Interviewer: Which surface does this 72-residue minibinder cover on its target, the Bacteroides 1,4-dihydroxy-2-naphthoyl-CoA hydrolase?

The target sequence is: MGNLGIQYTYASSGRIEAVMPVDKRTRQPFGILHGGATLALAETVAGMGSILICEPDEIIVGMQVSGNHLSSAHEGDTVRAVGTIIHKGRSSHVWNVDVFTSTDKLISSIRVVNSVLKKK

The starting binder is: GIAAAQAFVRDFARKLARQEGLNVEKLDDNTYALFLPGRGPENPAITVPGWAVDPDSDEVAVTLDITYYDNQ

A model of the two together, with the target as the first chain:
Amino acid sequence: MGNLGIQYTYASSGRIEAVMPVDKRTRQPFGILHGGATLALAETVAGMGSILICEPDEIIVGMQVSGNHLSSAHEGDTVRAVGTIIHKGRSSHVWNVDVFTSTDKLISSIRVVNSVLKKK
Amino acid sequence: GIAAAQAFVRDFARKLARQEGLNVEKLDDNTYALFLPGRGPENPAITVPGWAVDPDSDEVAVTLDITYYDNQ
Repeated sequence: MGNLGIQYTYASSGRIEAVMPVDKRTRQPFGILHGGATLALAETVAGMGSILICEPDEIIVGMQVSGNHLSSAHEGDTVRAVGTIIHKGRSSHVWNVDVFTSTDKLISSIRVVNSVLKKK
Repeated sequence: GIAAAQAFVRDFARKLARQEGLNVEKLDDNTYALFLPGRGPENPAITVPGWAVDPDSDEVAVTLDITYYDNQ
């Protein structure tokens, strides 16, 4: 998680934000942010968002990540992920995670589904 | 308010520690250390600092500066 350089910057109930540098840690070919790194960012951010809003006896497990890569970010930039809760259910959370360049260009819009389990 | 934001960060740090299987200890009013069993707060795996975005607002929102440390 921390080996991608993700830095959480904001949280409230139902919203979480982070930044991530575009460099060799994000496994980018040809000097651009790899789409897989963008999905990993979204999954990580949504997971943290679910931990933030879950009950103390709940454990969060990733279930599905899907989304659209709309544009590119280049090496040297820092992207910003904005996670917003869409659905907080008893057994699942659904997050939308939008990823922007430092100039606020939307480069990906990703849906993350997390399972919510009770710990015994 | 400041107190509500501090409680928000505390509750978040405790839930994160439980999710990650870590112990948690308060370092100061705004910061928590998360560390492996058998270690102490001076050798954390994660630190969770957070502050109220607007201490005068009824809305609880925090800025964060969560740090992950290398573990062996």

Designer: It covers an exposed strand and a neighbouring helix. The binder's fourth strand pairs with the target strand around Tyr8 to Ala11, while its first helix lies against target Met48, Ile51, Leu52 and the loop beyond. All structures and outcomes here are model predictions, and experiments might show otherwise.

Interviewer: What happens when the binder takes glutamate 59 to alanine and valine 62 to methionine?

Designer: That is predicted to diminish binding. Loop residue Glu59 has no steady contact, but Val62, in the fourth strand, touches target Ala11 and shares a backbone hydrogen bond with it. Methionine may be too long there, though the variant has no reliable placement to check.

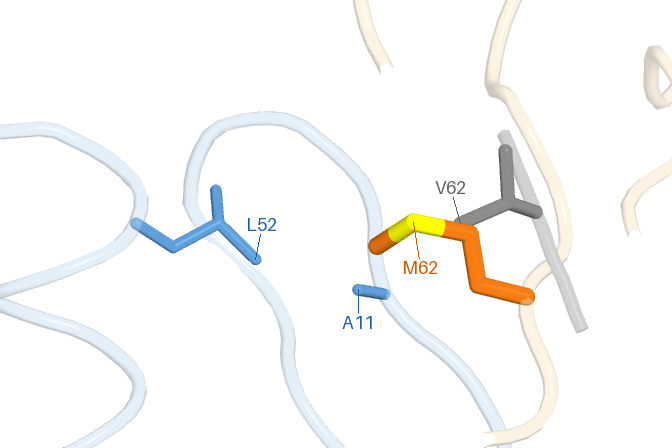
Valine 62 to methionine is overlaid on the parent pose near target Ala11 and Leu52, with the old side chain gray, the new one orange and target residues blue. Only one of the repeated predictions is pictured each time, with dashes for its possible hydrogen bonds; the text goes by what most predictions agree on, which may be fewer bonds.

Interviewer: And phenylalanine 12 to glutamine with glutamate 59 to lysine?

Designer: The prediction is sharply diminished binding, with no dependable pose. Phe12, on the first helix, rests against target Met48, Ile51 and Leu52. A polar amide probably suits that greasy patch poorly, although the charge reversal could contribute.

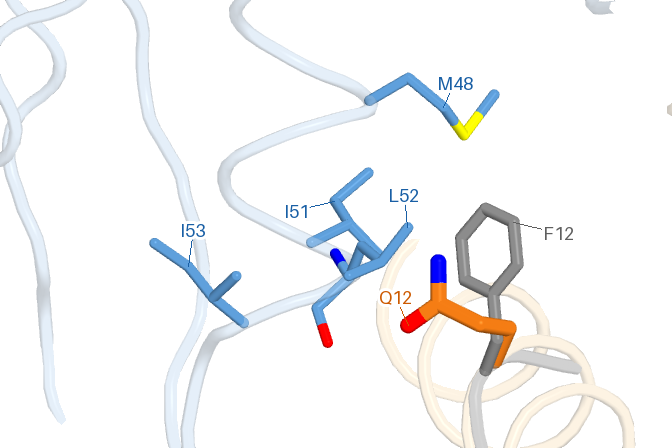
Phenylalanine 12 to glutamine is overlaid on the parent pose beside target Met48, Ile51 and Leu52.

Interviewer: How about phenylalanine 8 to tyrosine and isoleucine 66 to arginine?

Designer: Together they are predicted to diminish binding greatly. In the parent sequence, helix residue Phe8 meets target Ala11, Ser12 and Leu52, and strand residue Ile66 lies on target Tyr8. The variant's position is uncertain, but both mutations bring polar groups to largely nonpolar contacts.

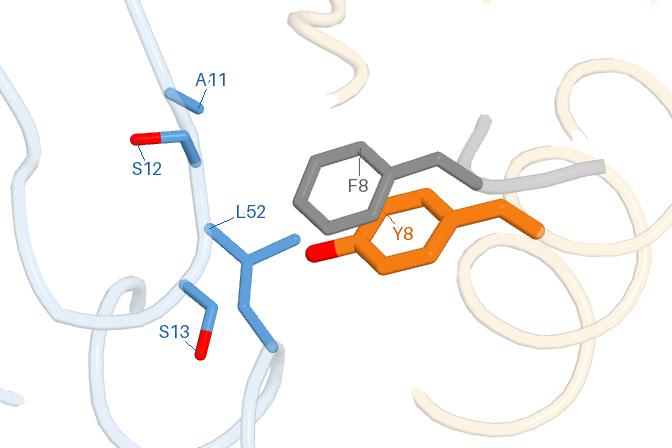
Phenylalanine 8 to tyrosine is shown with target Ala11, Ser12 and Leu52.

Interviewer: Phenylalanine 8 to leucine, valine 60 to alanine and leucine 64 to lysine?

Designer: Expect greatly diminished binding, again without a trustworthy pose. Loop residue Val60 only grazes the target, whereas strand residue Leu64 nestles against target Tyr8 and Ala11. Burying lysine's charge there could be costly, but the three effects cannot be separated.

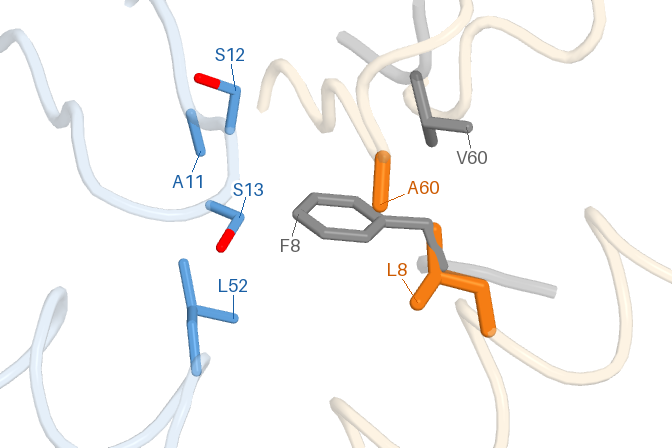
Phenylalanine 8 to leucine and valine 60 to alanine appear near target Ala11, Ser12 and Leu52.

Interviewer: What of phenylalanine 8 to methionine with valine 60 to proline?

Designer: This pair is predicted to boost binding and becomes the parent sequence. Met8 retains only the contact with target Leu52, and Pro60 just brushes the surface. Binder Lys15 gains packing and a hydrogen bond with target Ile51, and binder Thr63 reaches target Thr9, though binder Leu64 loses its backbone bond to that threonine. Flexible methionine may let the helix settle better, but proline could also matter.

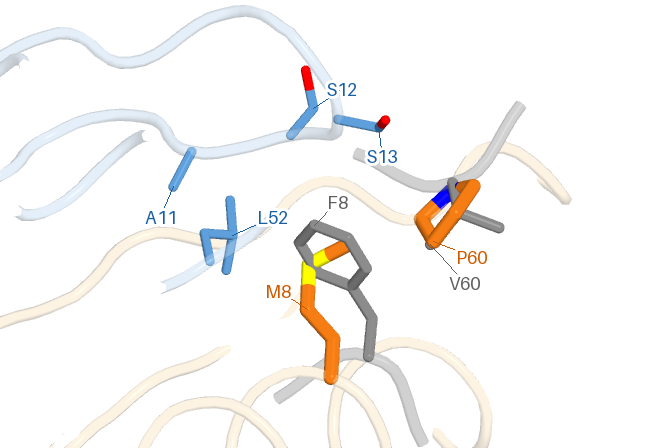
Phenylalanine 8 to methionine and valine 60 to proline appear with target Ala11, Ser12 and Leu52.

Interviewer: Leucine 16 to phenylalanine and glutamate 59 to glutamine?

Designer: Predicted binding diminishes steeply, and no clear pose emerges. Leu16, on the first helix, fits against target Met48 and Ile51, where a rigid ring may be too bulky. Glu59 only skims target Tyr10 in the parent.

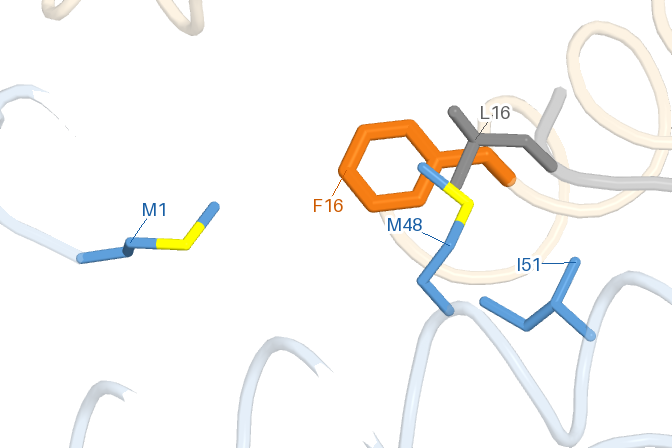
Leucine 16 to phenylalanine is shown near target Met48 and Ile51.

Interviewer: Valine 53 to threonine with tyrosine 68 to methionine?

Designer: These are predicted to diminish binding. Loop residue 53 still touches target Tyr10, now with a more polar side chain. In the fourth strand, Met68 keeps the tyrosine's contact with target Met48 but loses Gly2. Other hydrogen bonds come and go, so the cause is unclear.

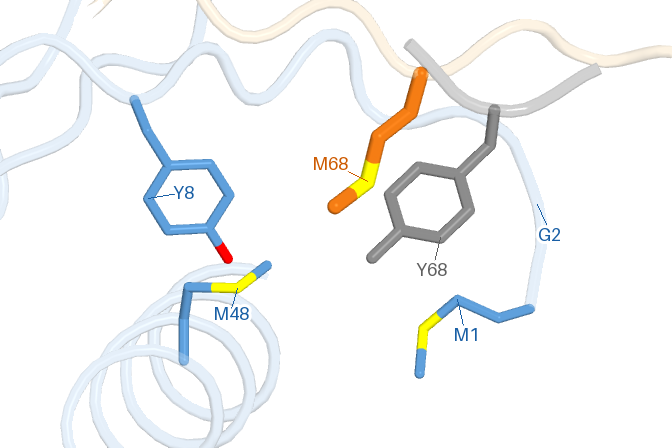
Tyrosine 68 to methionine is shown with target Met1, Gly2, Tyr8 and Met48.

Interviewer: Glutamine 19 to asparagine, asparagine 43 to aspartate and proline 49 to arginine?

Designer: The trio is predicted to boost binding, and all three carry forward. On the first helix, Asn19 preserves glutamine's contacts with target Ile51 and Ile60, including the hydrogen bond to the Ile60 backbone, and adds Ile59. The shorter amide may fit more snugly. Positions 43, in a loop, and 49, in the third strand, have no steady contact but could act through the fold.

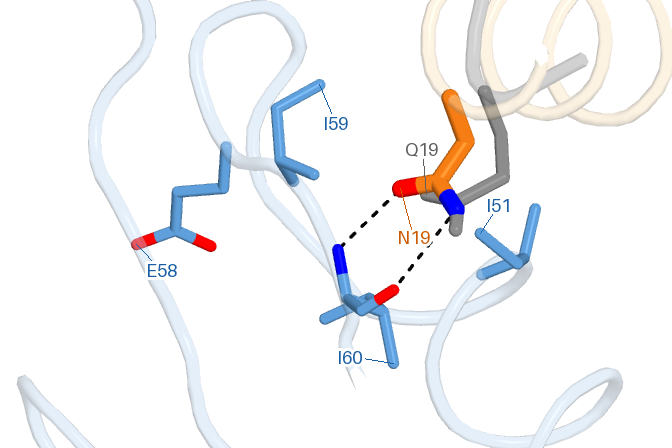
Glutamine 19 to asparagine is shown among target Ile51, Ile59 and Ile60.

Interviewer: What about isoleucine 2 to valine with asparagine 19 to glutamine?

Designer: Binding is predicted to diminish. Position 2, early in the helix, has no lasting target contact either way. Gln19 gives up target Ile59, and binder Leu64 loses a backbone bond with target Tyr8. That supports asparagine at 19 without quite isolating it.

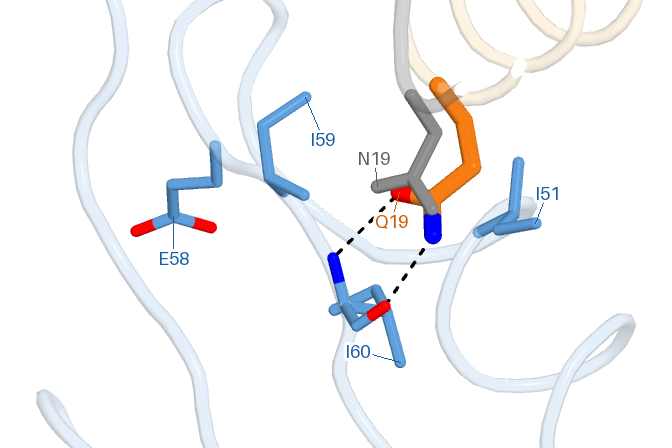
Asparagine 19 to glutamine is shown among target Ile51, Ile59 and Ile60.

Interviewer: Alanine 61 to histidine, valine 62 to asparagine and isoleucine 66 to methionine?

Designer: These fourth-strand mutations are predicted to diminish binding severely. His61 still touches target Tyr10, but Asn62 loses valine's packing and backbone bond with target Ala11. Met66 keeps target Met48 and lets go of Tyr8. Valine and isoleucine favor extended strands, so replacing them may loosen the pairing.

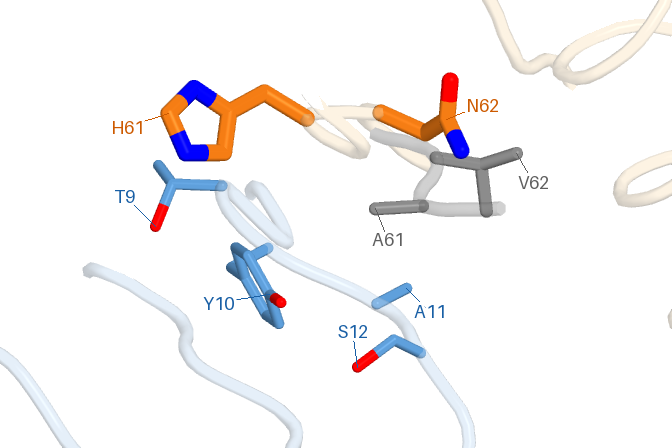
Valine 62 to asparagine and alanine 61 to histidine appear beside target Thr9 through Ser12.

Interviewer: Valine 53 to isoleucine with leucine 64 to phenylalanine?

Designer: Predicted binding is greatly diminished. Ile53 stays on target Tyr10, and Phe64 keeps leucine's contacts with target Tyr8 and Ala11 while adding Leu52. The contacts don't explain the loss, though larger side chains may strain the fit.

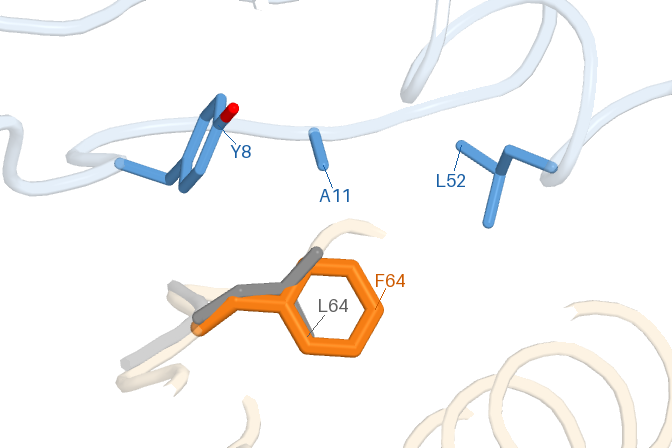
Leucine 64 to phenylalanine is shown with target Tyr8, Ala11 and Leu52.

Interviewer: Alanine 52 to proline and proline 60 to valine?

Designer: They are predicted to boost binding, giving a new parent sequence. The restored Val60 makes a backbone hydrogen bond to target Ser12, which proline only brushed. Valine has the backbone NH that proline lacks and allows the loop more freedom. Pro52, in the third strand, has no steady target contact but may stiffen the binder, so credit is unresolved.

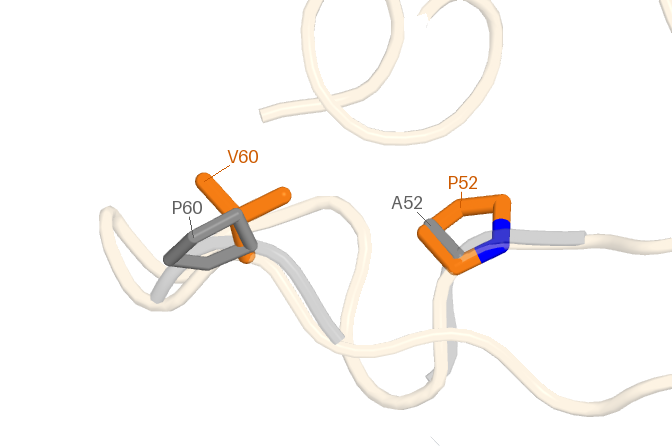
Proline 60 to valine and alanine 52 to proline are shown, with no target residue close enough to be drawn.

Interviewer: Arginine 18 to phenylalanine with alanine 61 to serine?

Designer: This variant is predicted to diminish binding heavily and finds no convincing pose. Arg18, on the first helix, hydrogen-bonds to the backbone of target Pro56 and lies against Lys119. Phenylalanine cannot supply that bond, and serine adds polarity where Ala61 meets target Tyr10.

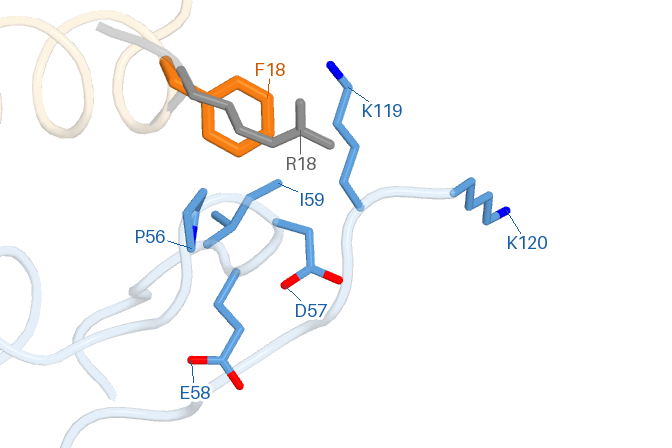
Arginine 18 to phenylalanine is shown near target Pro56, Glu58 and Lys119.

Interviewer: And arginine 18 to glutamine with alanine 61 to aspartate?

Designer: Here too, predicted binding diminishes sharply. Gln18 keeps the bond to target Pro56 and adds bonds to Glu58 and Lys119, while Asp61 bonds to target Tyr10. However, binder Glu59, Val60 and Leu64 lose their hydrogen bonds to target Tyr10, Ser12 and Tyr8, respectively. Aspartate, a poor strand former, may disturb the pairing more than the new bonds can repay.

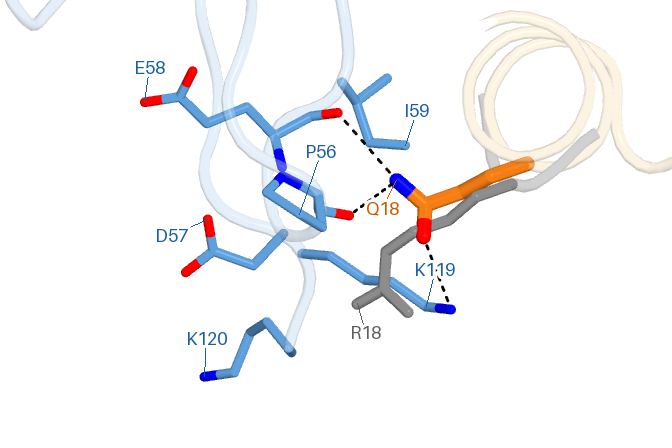
Arginine 18 to glutamine is shown near target Pro56, Glu58, Ile59 and Lys119.

Interviewer: Threonine 63 to isoleucine and leucine 64 to tyrosine?

Designer: These strand neighbours are predicted to diminish binding greatly. Ile63 loses threonine's close contact with target Thr9. Tyr64 reaches target Met48 but drops leucine's backbone bond to Gln7, and binder Val60 releases target Ser12. As with phenylalanine, a ring at 64 may crowd the interface.

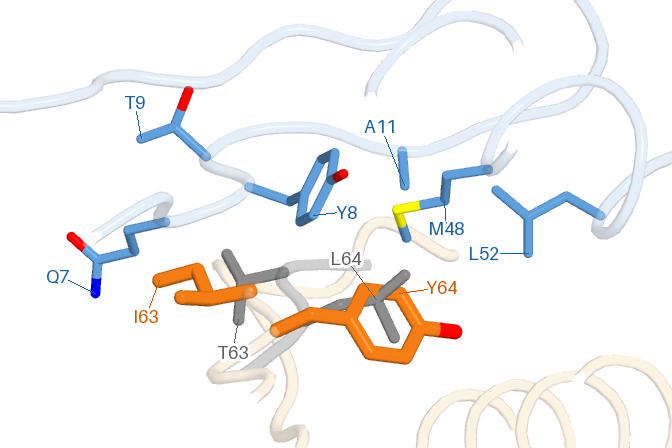
Leucine 64 to tyrosine and threonine 63 to isoleucine appear with target Gln7, Tyr8, Thr9 and Met48.

Interviewer: Methionine 8 to asparagine with leucine 64 to serine?

Designer: Binding is expected to diminish drastically, with no settled pose. Binder Met8 covers target Leu52, and binder Leu64 covers target Tyr8 and Ala11. Small polar replacements probably leave those surfaces poorly filled.

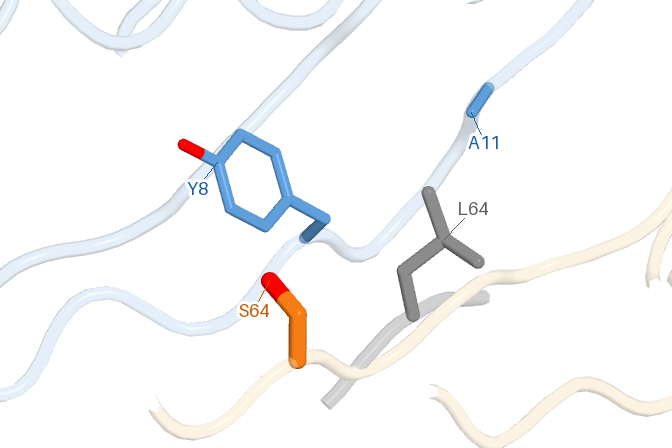
Leucine 64 to serine is overlaid on the parent pose beside target Tyr8 and Ala11.

Interviewer: Valine 53 to alanine and tyrosine 68 to phenylalanine?

Designer: The pair is predicted to diminish binding substantially. Ala53 still touches target Tyr10, and Phe68, like the tyrosine, touches target Met1. Yet binder Val60 and Leu64 lose backbone bonds to target Ser12 and Tyr8, and binder Arg18 comes near the like charge of target Lys119. Trimming either side chain may shift the whole binder.

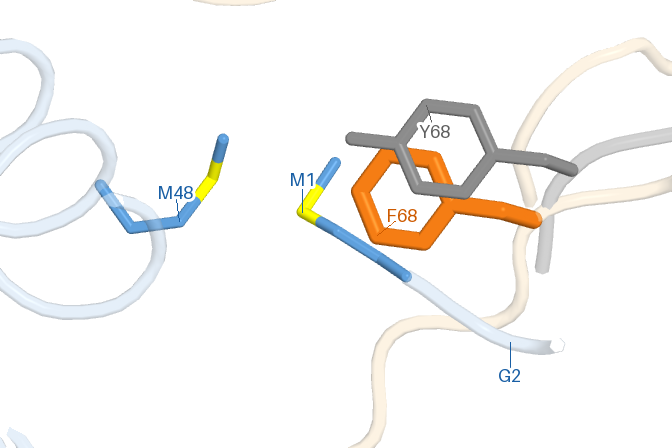
Tyrosine 68 to phenylalanine is shown with target Met1, Gly2 and Met48.

Interviewer: Which design comes out best overall?

Designer: The one combining phenylalanine 8 to methionine, glutamine 19 to asparagine, asparagine 43 to aspartate, proline 49 to arginine and alanine 52 to proline, with valine back at 60. It is predicted to boost binding greatly over the start, and its interface is modelled with confidence.

Its sequence is: GIAAAQAMVRDFARKLARNEGLNVEKLDDNTYALFLPGRGPEDPAITVRGWPVDPDSDEVAVTLDITYYDNQ

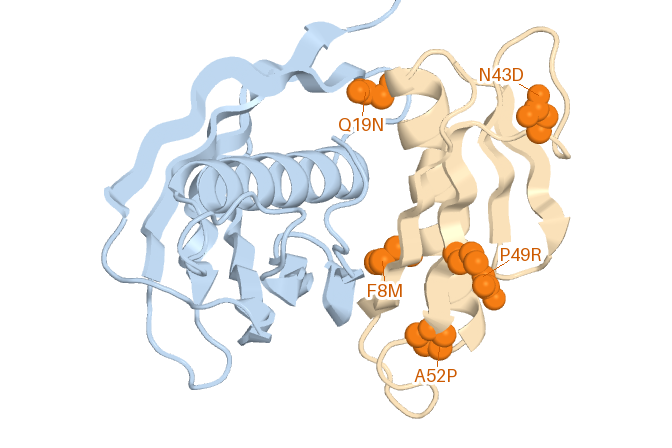
The final complex shows the target in pale blue and the binder in pale orange, with side chains that differ from the start as orange spheres.

Interviewer: What does this target want from a binder?

Designer: The predictions favor a helix offering nonpolar Met8, Phe12 and Leu16 to the target's Ile51 and Leu52 patch. Along that helix, Lys15, Arg18 and the short amide of Asn19 supply hydrogen bonds to the target backbone.

They also favor an intact strand pairing, with binder Val60, Val62 and Leu64 bonding through their backbones along target Gln7 to Ser12. Binder Val53 and small Ala61 sit against target Tyr10, Thr63 meets target Thr9, and Leu64 and Ile66 cover target Tyr8, with binder Tyr68 on target Met1.

The predictions argue against polar or charged groups at 8, 12, 62, 64 and 66, rings at 16 and 64, and extra contacts gained at the expense of strand pairing. Because every variant combines mutations, each single-position preference remains an inference.